The target was a Fic family protein, or possibly a single domain of one.

Target sequence: FKIQNSKDGYNQQKQTTEMVEGVSGGVTEQVTEQVGRLLKAVDEQEINSQEIMKQLGLSHRPTFLYDYLQPSIKQGLLEMKYPDSPKSPKQKYRLSDKARKLKIEN

The binding site combined a helical stretch of the target (Pro62, Thr63, Tyr66, Asp67, Gln70 and Lys74) with loop residues (His60 and the run from Asp84 to Ser88). The binder was a helical minibinder of 80 residues.

Starting design: SEEEDLEMLEKIASMVVDLILTIIEGIKEGESEKKIKKKIKKMAKEYISYLNNKLKEVENEDLKKIIRIAIKILKAIVNL

Modelled complex:
């Protein structure tokens, strides 16, 4: 099933993705459409933010950082290669094991 | 919703953190004051654009006030 904010009928950026009925730990993870797109773009790769932005078709950095990247990391779905240096110019991102489990059960 | 309002506040706080980190990393990398200043002005301009767009979506009046204050501060940074 899906969780939607029905009062924002035109705001697709607030739309959550489908919840999965999988029973790993009994918790269904909800993700926004933006987070879902980011996870799909990263897939099985380890890539930098510029490449992720390119695949998403995004050029506005705050939109990417705060609507896509930050929520993905906060939910434990995306991992930094260098977590102690978040702003590193060499930074890369990959799907976490949690995100991989979510893909399998979806 | 209250959860969406909290997420917006967290994004604003993250903008402040990212500005500070940009300054700190610039200093660590030996960048000139002029170069660091140029970076934070560019970030501030982009944040203003983002926040103005989000202001159209926010319904919470207290949150709108916070966003407007953040925009005012960012405009001051742009004019440094």
């Amino acid at each position: 099933f899906k969780i939607q904010n029905s009062k924002d009928g035109y705001n697709q950026q607030k739309q959550t993705t489908e919840m999965v009925e999988g029973v790993s730990g009994g918790v269904t993870e909800q993700v926004t459409e933006q987070v879902g797109r980011l996870l799909k773009a990263v897939d099985e790769q380890e890539i930098n933010s510029q490449e992720i932005m390119k695949q998403l078709g995004l050029s506005h950095r705050p939109t990417f950082l705060y609507d896509y990247l930050q929520p993905s990391i906060k939910q434990g779905l995306l991992e930094m290669k260098y977590p102690d240096s978040p702003k590193s110019p060499k930074q890369k991102y990959r799907l976490s094991d949690k995100a991989r489990k979510l893909k399998i059960e979806n | 919703s209250e959860e969406e309002d909290l997420e917006m506040l967290e994004k604003i706080a993250s903008m402040v953190v990212d500005l500070i980190l940009t300054i700190i990393e610039g200093i660590k990398e030996g960048e000139s004051e002029k170069k660091i200043k140029k970076k934070i002005k560019k970030m501030a301009k982009e944040y203003i654009s983002y926040l103005n767009n989000k202001l159209k979506e926010v319904e919470n009046e207290d949150l709108k006030k916070i966003i407007r204050i953040a925009i005012k501060i960012l405009k001051a940074i742009v004019n440094l």

Every structure here was computed, and every verdict on binding came from a prediction about the interface, with nothing measured.

At the start, the binder's first helix laid Lys11, Ser14 and Met15 against the target's Tyr66, while Asp18 hydrogen-bonded to it. From the second helix, Tyr47 and Tyr50 rested on the target's Pro62 and its neighbours. The binder's Lys11 and Lys54 formed salt bridges with the target's Asp67, and its Glu10 formed one with Lys74. This was the first working design, and each mutant was built on and compared with the working design of the time. Edits always refer to binder positions.

The first mutant combined E4H, E25D and Y47F, and it scored about level with the working design. Phe47 lacked the hydroxyl that had hydrogen-bonded to the target's Tyr66, but its ring still lay against Pro62 and Tyr66 in a shifted pose. The shorter Asp25 only grazed the target's Lys87, and position 4 went from faint contact to nothing lasting. The hydroxyl at 47 therefore looked dispensable. The edits were not kept.

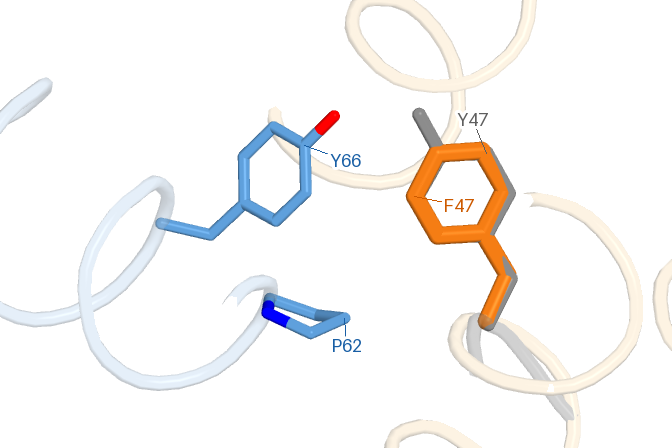
Y47F beside the target's Pro62 and Tyr66, with the old binder laid onto the new pose, the old side chain in gray, the new one in orange and target residues in blue. Each close-up shows one of several predicted models, with close polar atoms joined by dashes; the text goes by what most predictions agree on, which may be fewer bonds.

T22K with E59K left predicted binding roughly unchanged. The binder's Thr22 had only brushed the target's Lys87, and Lys22 found no stable partner. Position 59, in a binder loop, had none with either charge. The pose shifted, but these edits had little contact to lose, and neither was carried forward.

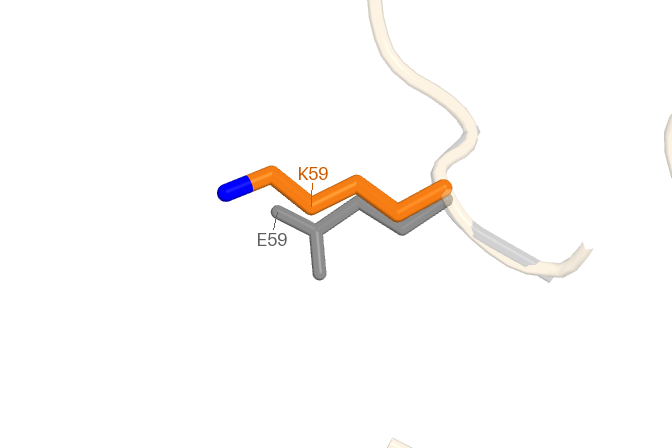
E59K, with the old binder laid onto the new pose and no target residue near enough to draw.

E25V, on its own, made the binder about as likely to bind as before, by the model. The binder's Glu25 had leaned on the target's Lys87, a contact that the short valine gave up as the pose shifted. That contact apparently contributed little. Glu25 stayed.

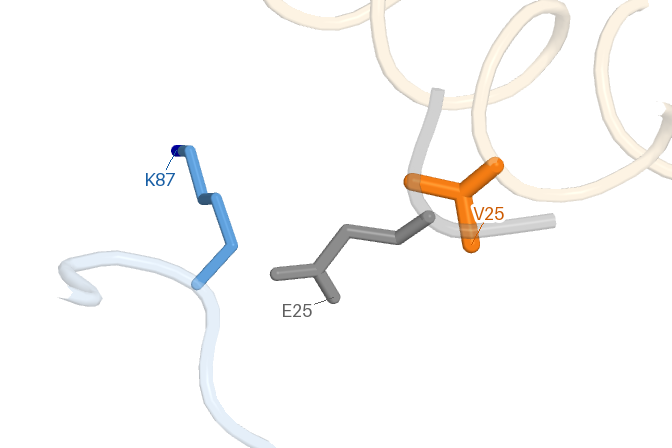
E25V near the target's Lys87.

Together, E10T, M15W and S49L were predicted to weaken binding greatly, and they were discarded. The mutant could not be placed on the target with confidence, so only the old contacts offered clues. Threonine could not replace the salt bridge from the binder's Glu10 to the target's Lys74, and tryptophan may have been too bulky where Met15 had met Tyr66. The binder's Ser49 had been only loosely near the target's His60. No single edit could be blamed.

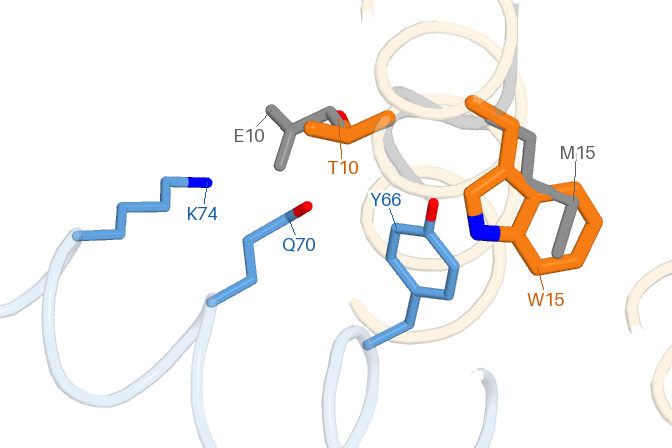
E10T and M15W laid onto the earlier pose, with the target's Tyr66, Gln70 and Lys74.

The mutant carrying M15K and D18I scored far below the working design and was dropped. It had no reliable pose. Both original residues had touched the target's Tyr66, Met15 through packing and Asp18 through a hydrogen bond. The edits put a charge in place of a nonpolar contact and a hydrocarbon in place of a hydrogen-bond acceptor, and either could have been costly.

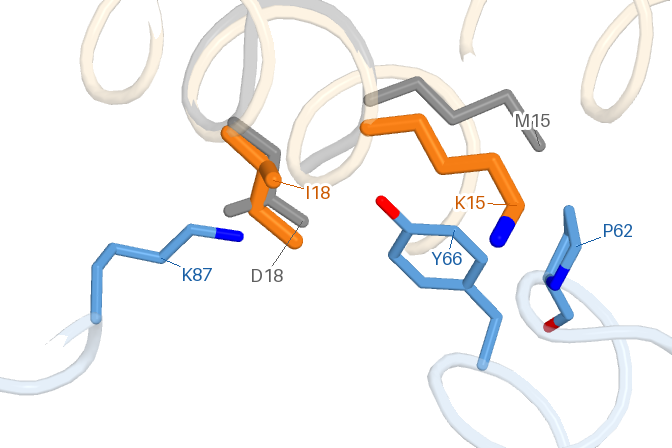
D18I and M15K laid onto the earlier pose, with the target's Pro62, Tyr66 and Lys87.

With E46I, K54L and E57D, the binder was much less likely to bind, by the model. Its placement was again uncertain. The binder's Glu46 had rested on the target's Pro62, its Lys54 had paired with Asp67, and its Glu57 had no regular partner. Leucine cannot form a salt bridge, which made K54L a plausible cause, though the edits were not separated. None was retained.

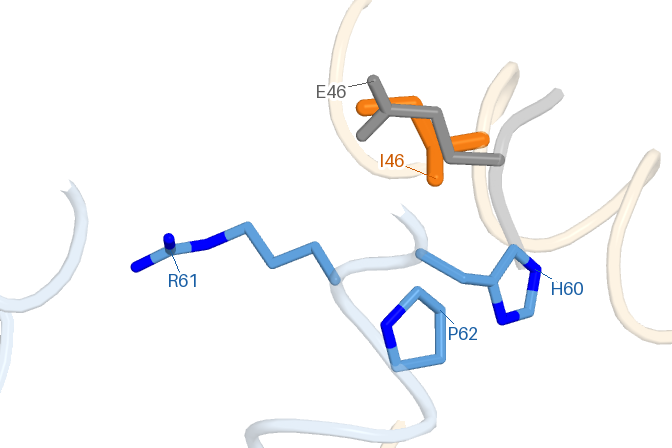
E46I near the target's His60, Arg61 and Pro62.

The single edit D18N was predicted to weaken binding. The binder's Asp18 had hydrogen-bonded to the target's Tyr66, whereas Asn18 ended up just touching the target's Asn5 in a different pose. Asparagine is nearly the same size as aspartate but neutral, and a charged carboxylate is generally the stronger acceptor for a tyrosine hydroxyl. This suggested that the charge mattered at 18, and the aspartate remained.

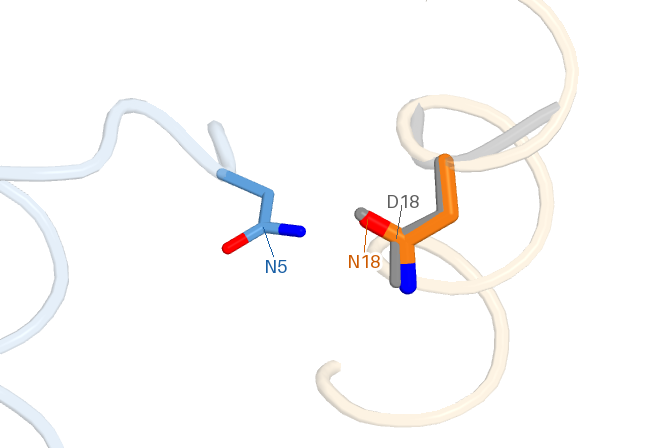
D18N near the target's Asn5, with the old binder laid onto the new pose.

K11Y, S14E and E57Y came next and scored far below the working design. No dependable pose emerged. The binder's Lys11 had both lain against the target's Tyr66 and paired with Asp67, and tyrosine could not supply that charge. The binder's Ser14 had touched Tyr66 and hydrogen-bonded to Gln70, so glutamate there may have brought an unwelcome negative charge near the target's Asp67. Position 57 had been free of lasting contacts. The mutant was set aside.

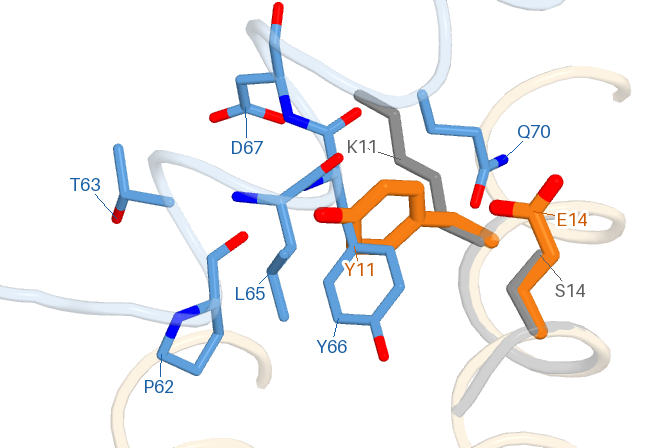
K11Y and S14E laid onto the earlier pose, with target residues including Tyr66, Asp67 and Gln70.

A mutant with K11R, D18N and E59D was less likely to bind, by the model, and was not adopted. Its pose was too uncertain to read. Arginine preserved the positive charge that the binder's Lys11 had offered the target's Asp67, and position 59 had been out of contact. Since D18N had already lowered the prediction alone, it could account for this result, leaving the effect of arginine unknown.

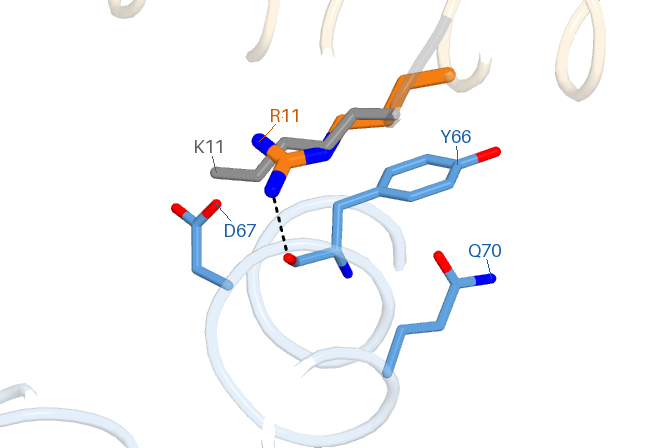
K11R beside the target's Tyr66, Asp67 and Gln70.

M43E, a lone edit in the second helix, was predicted to strengthen binding. The binder's Met43 had made no sustained contact, but Glu43 formed a salt bridge with the target's Lys87 as the pose shifted. Giving this loop lysine an oppositely charged partner probably explained the gain. The mutant became the working design.

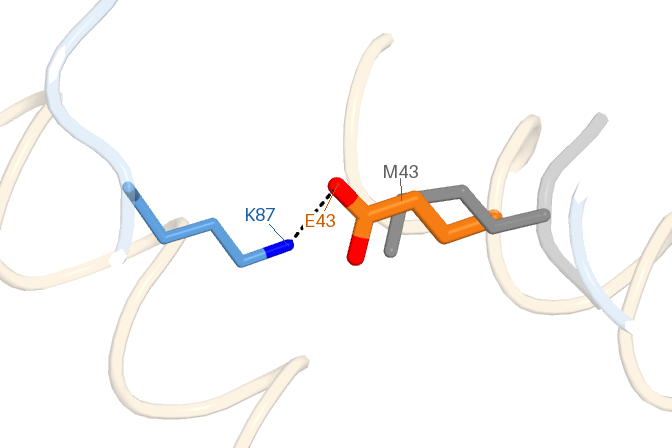
M43E beside the target's Lys87.

Adding S14Q, M15I and Y47V produced a mutant that scored above the new working design. The binder's Gln14 lay against the target's Tyr66 and Gln70, without serine's hydrogen bond to Gln70, and Ile15 kept a nonpolar contact with Tyr66. Val47 gave up tyrosine's hydrogen bond and packing with Tyr66, only skimming it and Pro62. In the shifted pose, the binder's Tyr50 left the target's His60 and settled against Tyr66. The side chains may have fitted better around that target ring, but the credit belonged to the group. All three edits were carried forward.

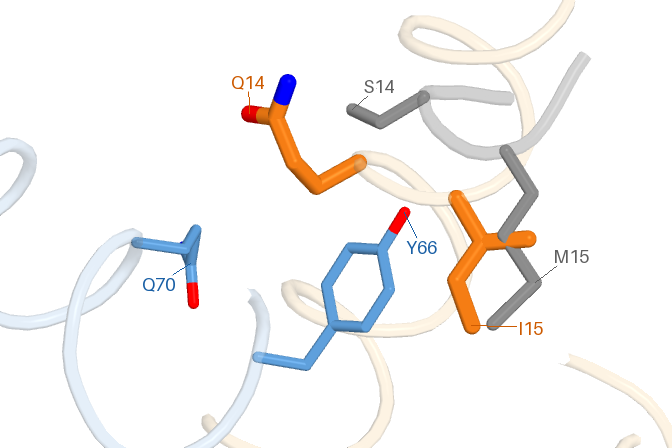
S14Q and M15I with the target's Tyr66 and Gln70.

E10R, D18N and E43A together made binding far less likely, by the model. The pose was different, and Arg10 lost the contact that the binder's Glu10 had made with the target's Lys74. Asn18 no longer held the target's Tyr66 and merely brushed Gln70, while Ala43 lost the salt bridge to Lys87 and only grazed Tyr66. Stripping acids from a binder facing these lysines probably hurt, on top of the cost already seen for D18N. The working design stood.

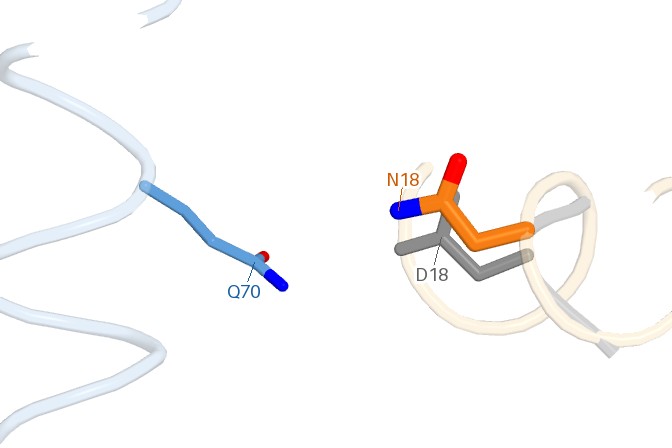
D18N near the target's Gln70, with the old binder laid onto the new pose.

The combination of E43T, S49D and K54Q scored below the working design. Thr43 lost the salt bridge to the target's Lys87, and Gln54 kept only a faint touch where lysine had paired with Asp67. Position 49 stayed marginally in contact with the target's His60. The binder's Asp18 picked up a salt bridge to Lys87 while its Thr22 lost a hydrogen bond there, an exchange that apparently did not make up for the missing charge pairs. These edits were dropped.

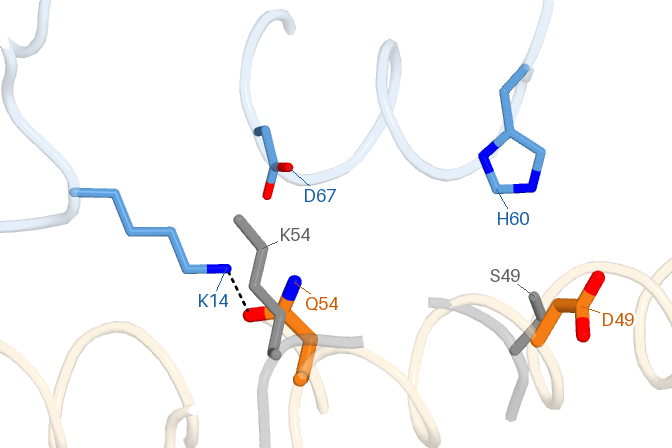
K54Q and S49D with the target's Lys14, His60 and Asp67.

E57H made little difference to predicted binding. The binder's Glu57 had been unengaged, and His57 just reached the target's Tyr10 in a shifted pose. So light a touch seemed to add nothing, and the edit was not kept.

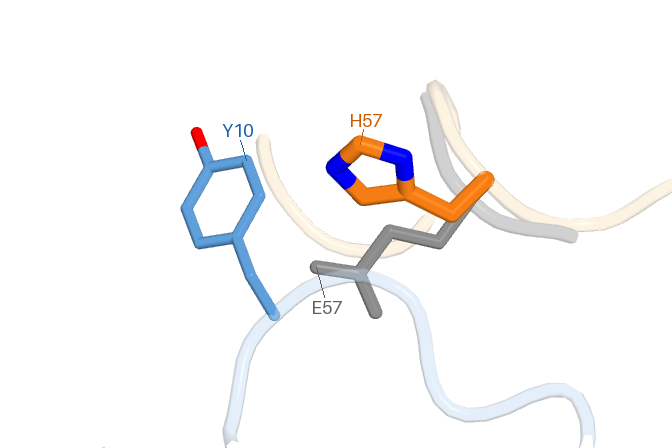
E57H near the target's Tyr10, with the old binder laid onto the new pose.

With V16F and Y50F, the binder was more likely to bind, by the model. Phe50 lost tyrosine's hydrogen bond to the target's Asp67 but still packed against Pro62, Thr63, Tyr66 and Asp67, suggesting that the ring was the useful part. Position 16 had no lasting target contact before or after. The pose shifted, and the binder's Glu46 came away from Pro62. The contacts did not explain the gain, nor could it be assigned to either edit. Both joined the working design.

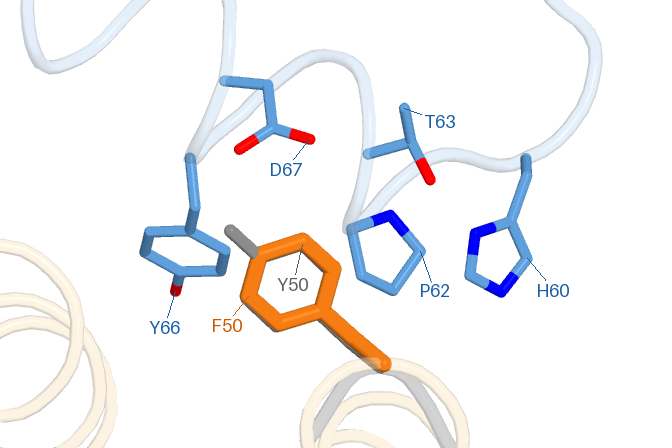
Y50F with the target's His60, Pro62, Thr63, Tyr66 and Asp67, the old binder laid onto the new pose.

K37L with K72D scored about the same as the working design. These positions, in the binder's second and third helices, stayed clear of the target before and after, which fitted the lack of change. Both lysines remained.

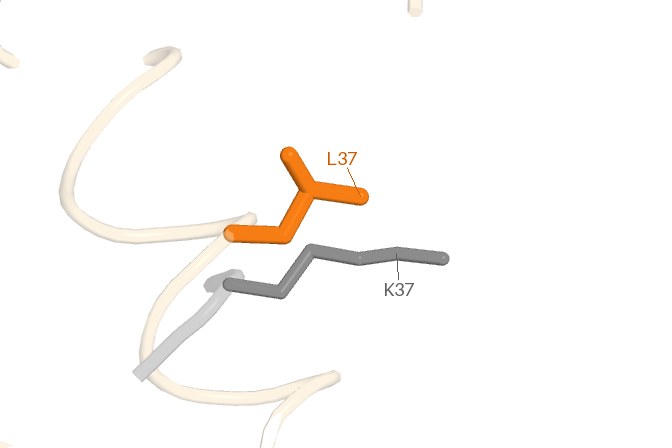
K37L, with no target residue near enough to draw.

E25I, F50S and K56S were predicted to weaken binding sharply, and the mutant was not kept. It yielded no trustworthy pose. The binder's Lys56 had been out of contact, and losing the touch between its Glu25 and the target's Lys87 had been tolerated earlier with valine. Suspicion therefore fell mainly on F50S, since a small serine could not cover the target's Pro62, Thr63, Tyr66 and Asp67 as the ring had, although that edit was never tried alone.

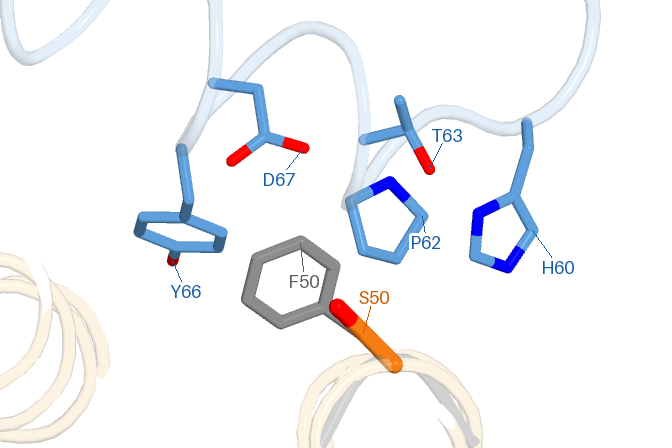
F50S laid onto the earlier pose, with the target's His60, Pro62, Thr63, Tyr66 and Asp67.

The best design overall carried S14Q, M15I, V16F, M43E, Y47V and Y50F. It scored far above the starting design, and its interface was predicted with confidence.

Final design: SEEEDLEMLEKIAQIFVDLILTIIEGIKEGESEKKIKKKIKKEAKEVISFLNNKLKEVENEDLKKIIRIAIKILKAIVNL

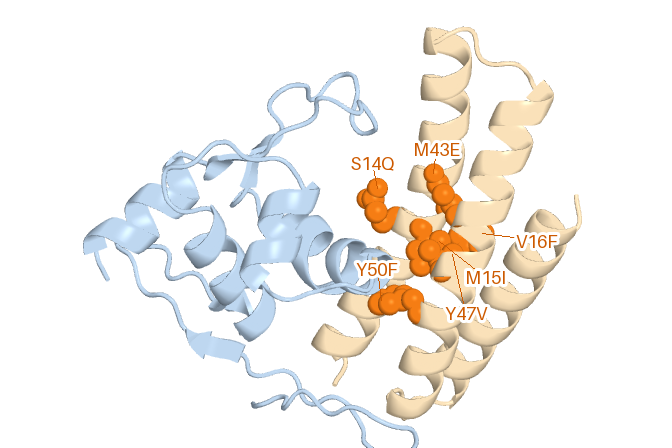
The whole final complex, with the target in pale blue, the binder in pale orange and the side chains that differ from the start as orange spheres.

The predictions favored a binder that surrounded the target's Tyr66. In the best design, that meant Lys11, Gln14 and a nonpolar Ile15 against the ring, with Asp18 hydrogen-bonding to it. An aromatic residue at binder position 50 covered the patch from the target's Pro62 to Asp67, and a small valine at 47 sufficed beside Pro62. Neither position needed a tyrosine hydroxyl. At the edges, the binder's Leu21 rested on the target's Pro86 and Lys87, and its Ser49 hydrogen-bonded to His60.

Around this centre, the predictions favored matched charges, with lysines at binder positions 11 and 54 for the target's Asp67 and a glutamate at 43 for Lys87. The clearest thing to avoid was neutralizing the binder's Asp18, where even asparagine lowered predicted binding. Mutants that removed those salt bridges, shrank the ring at 50, or put tryptophan or lysine at 15 also fared poorly, though always alongside other edits. Changes confined to the fringe of the binder, such as at 22, 25 or 57, made little predicted difference.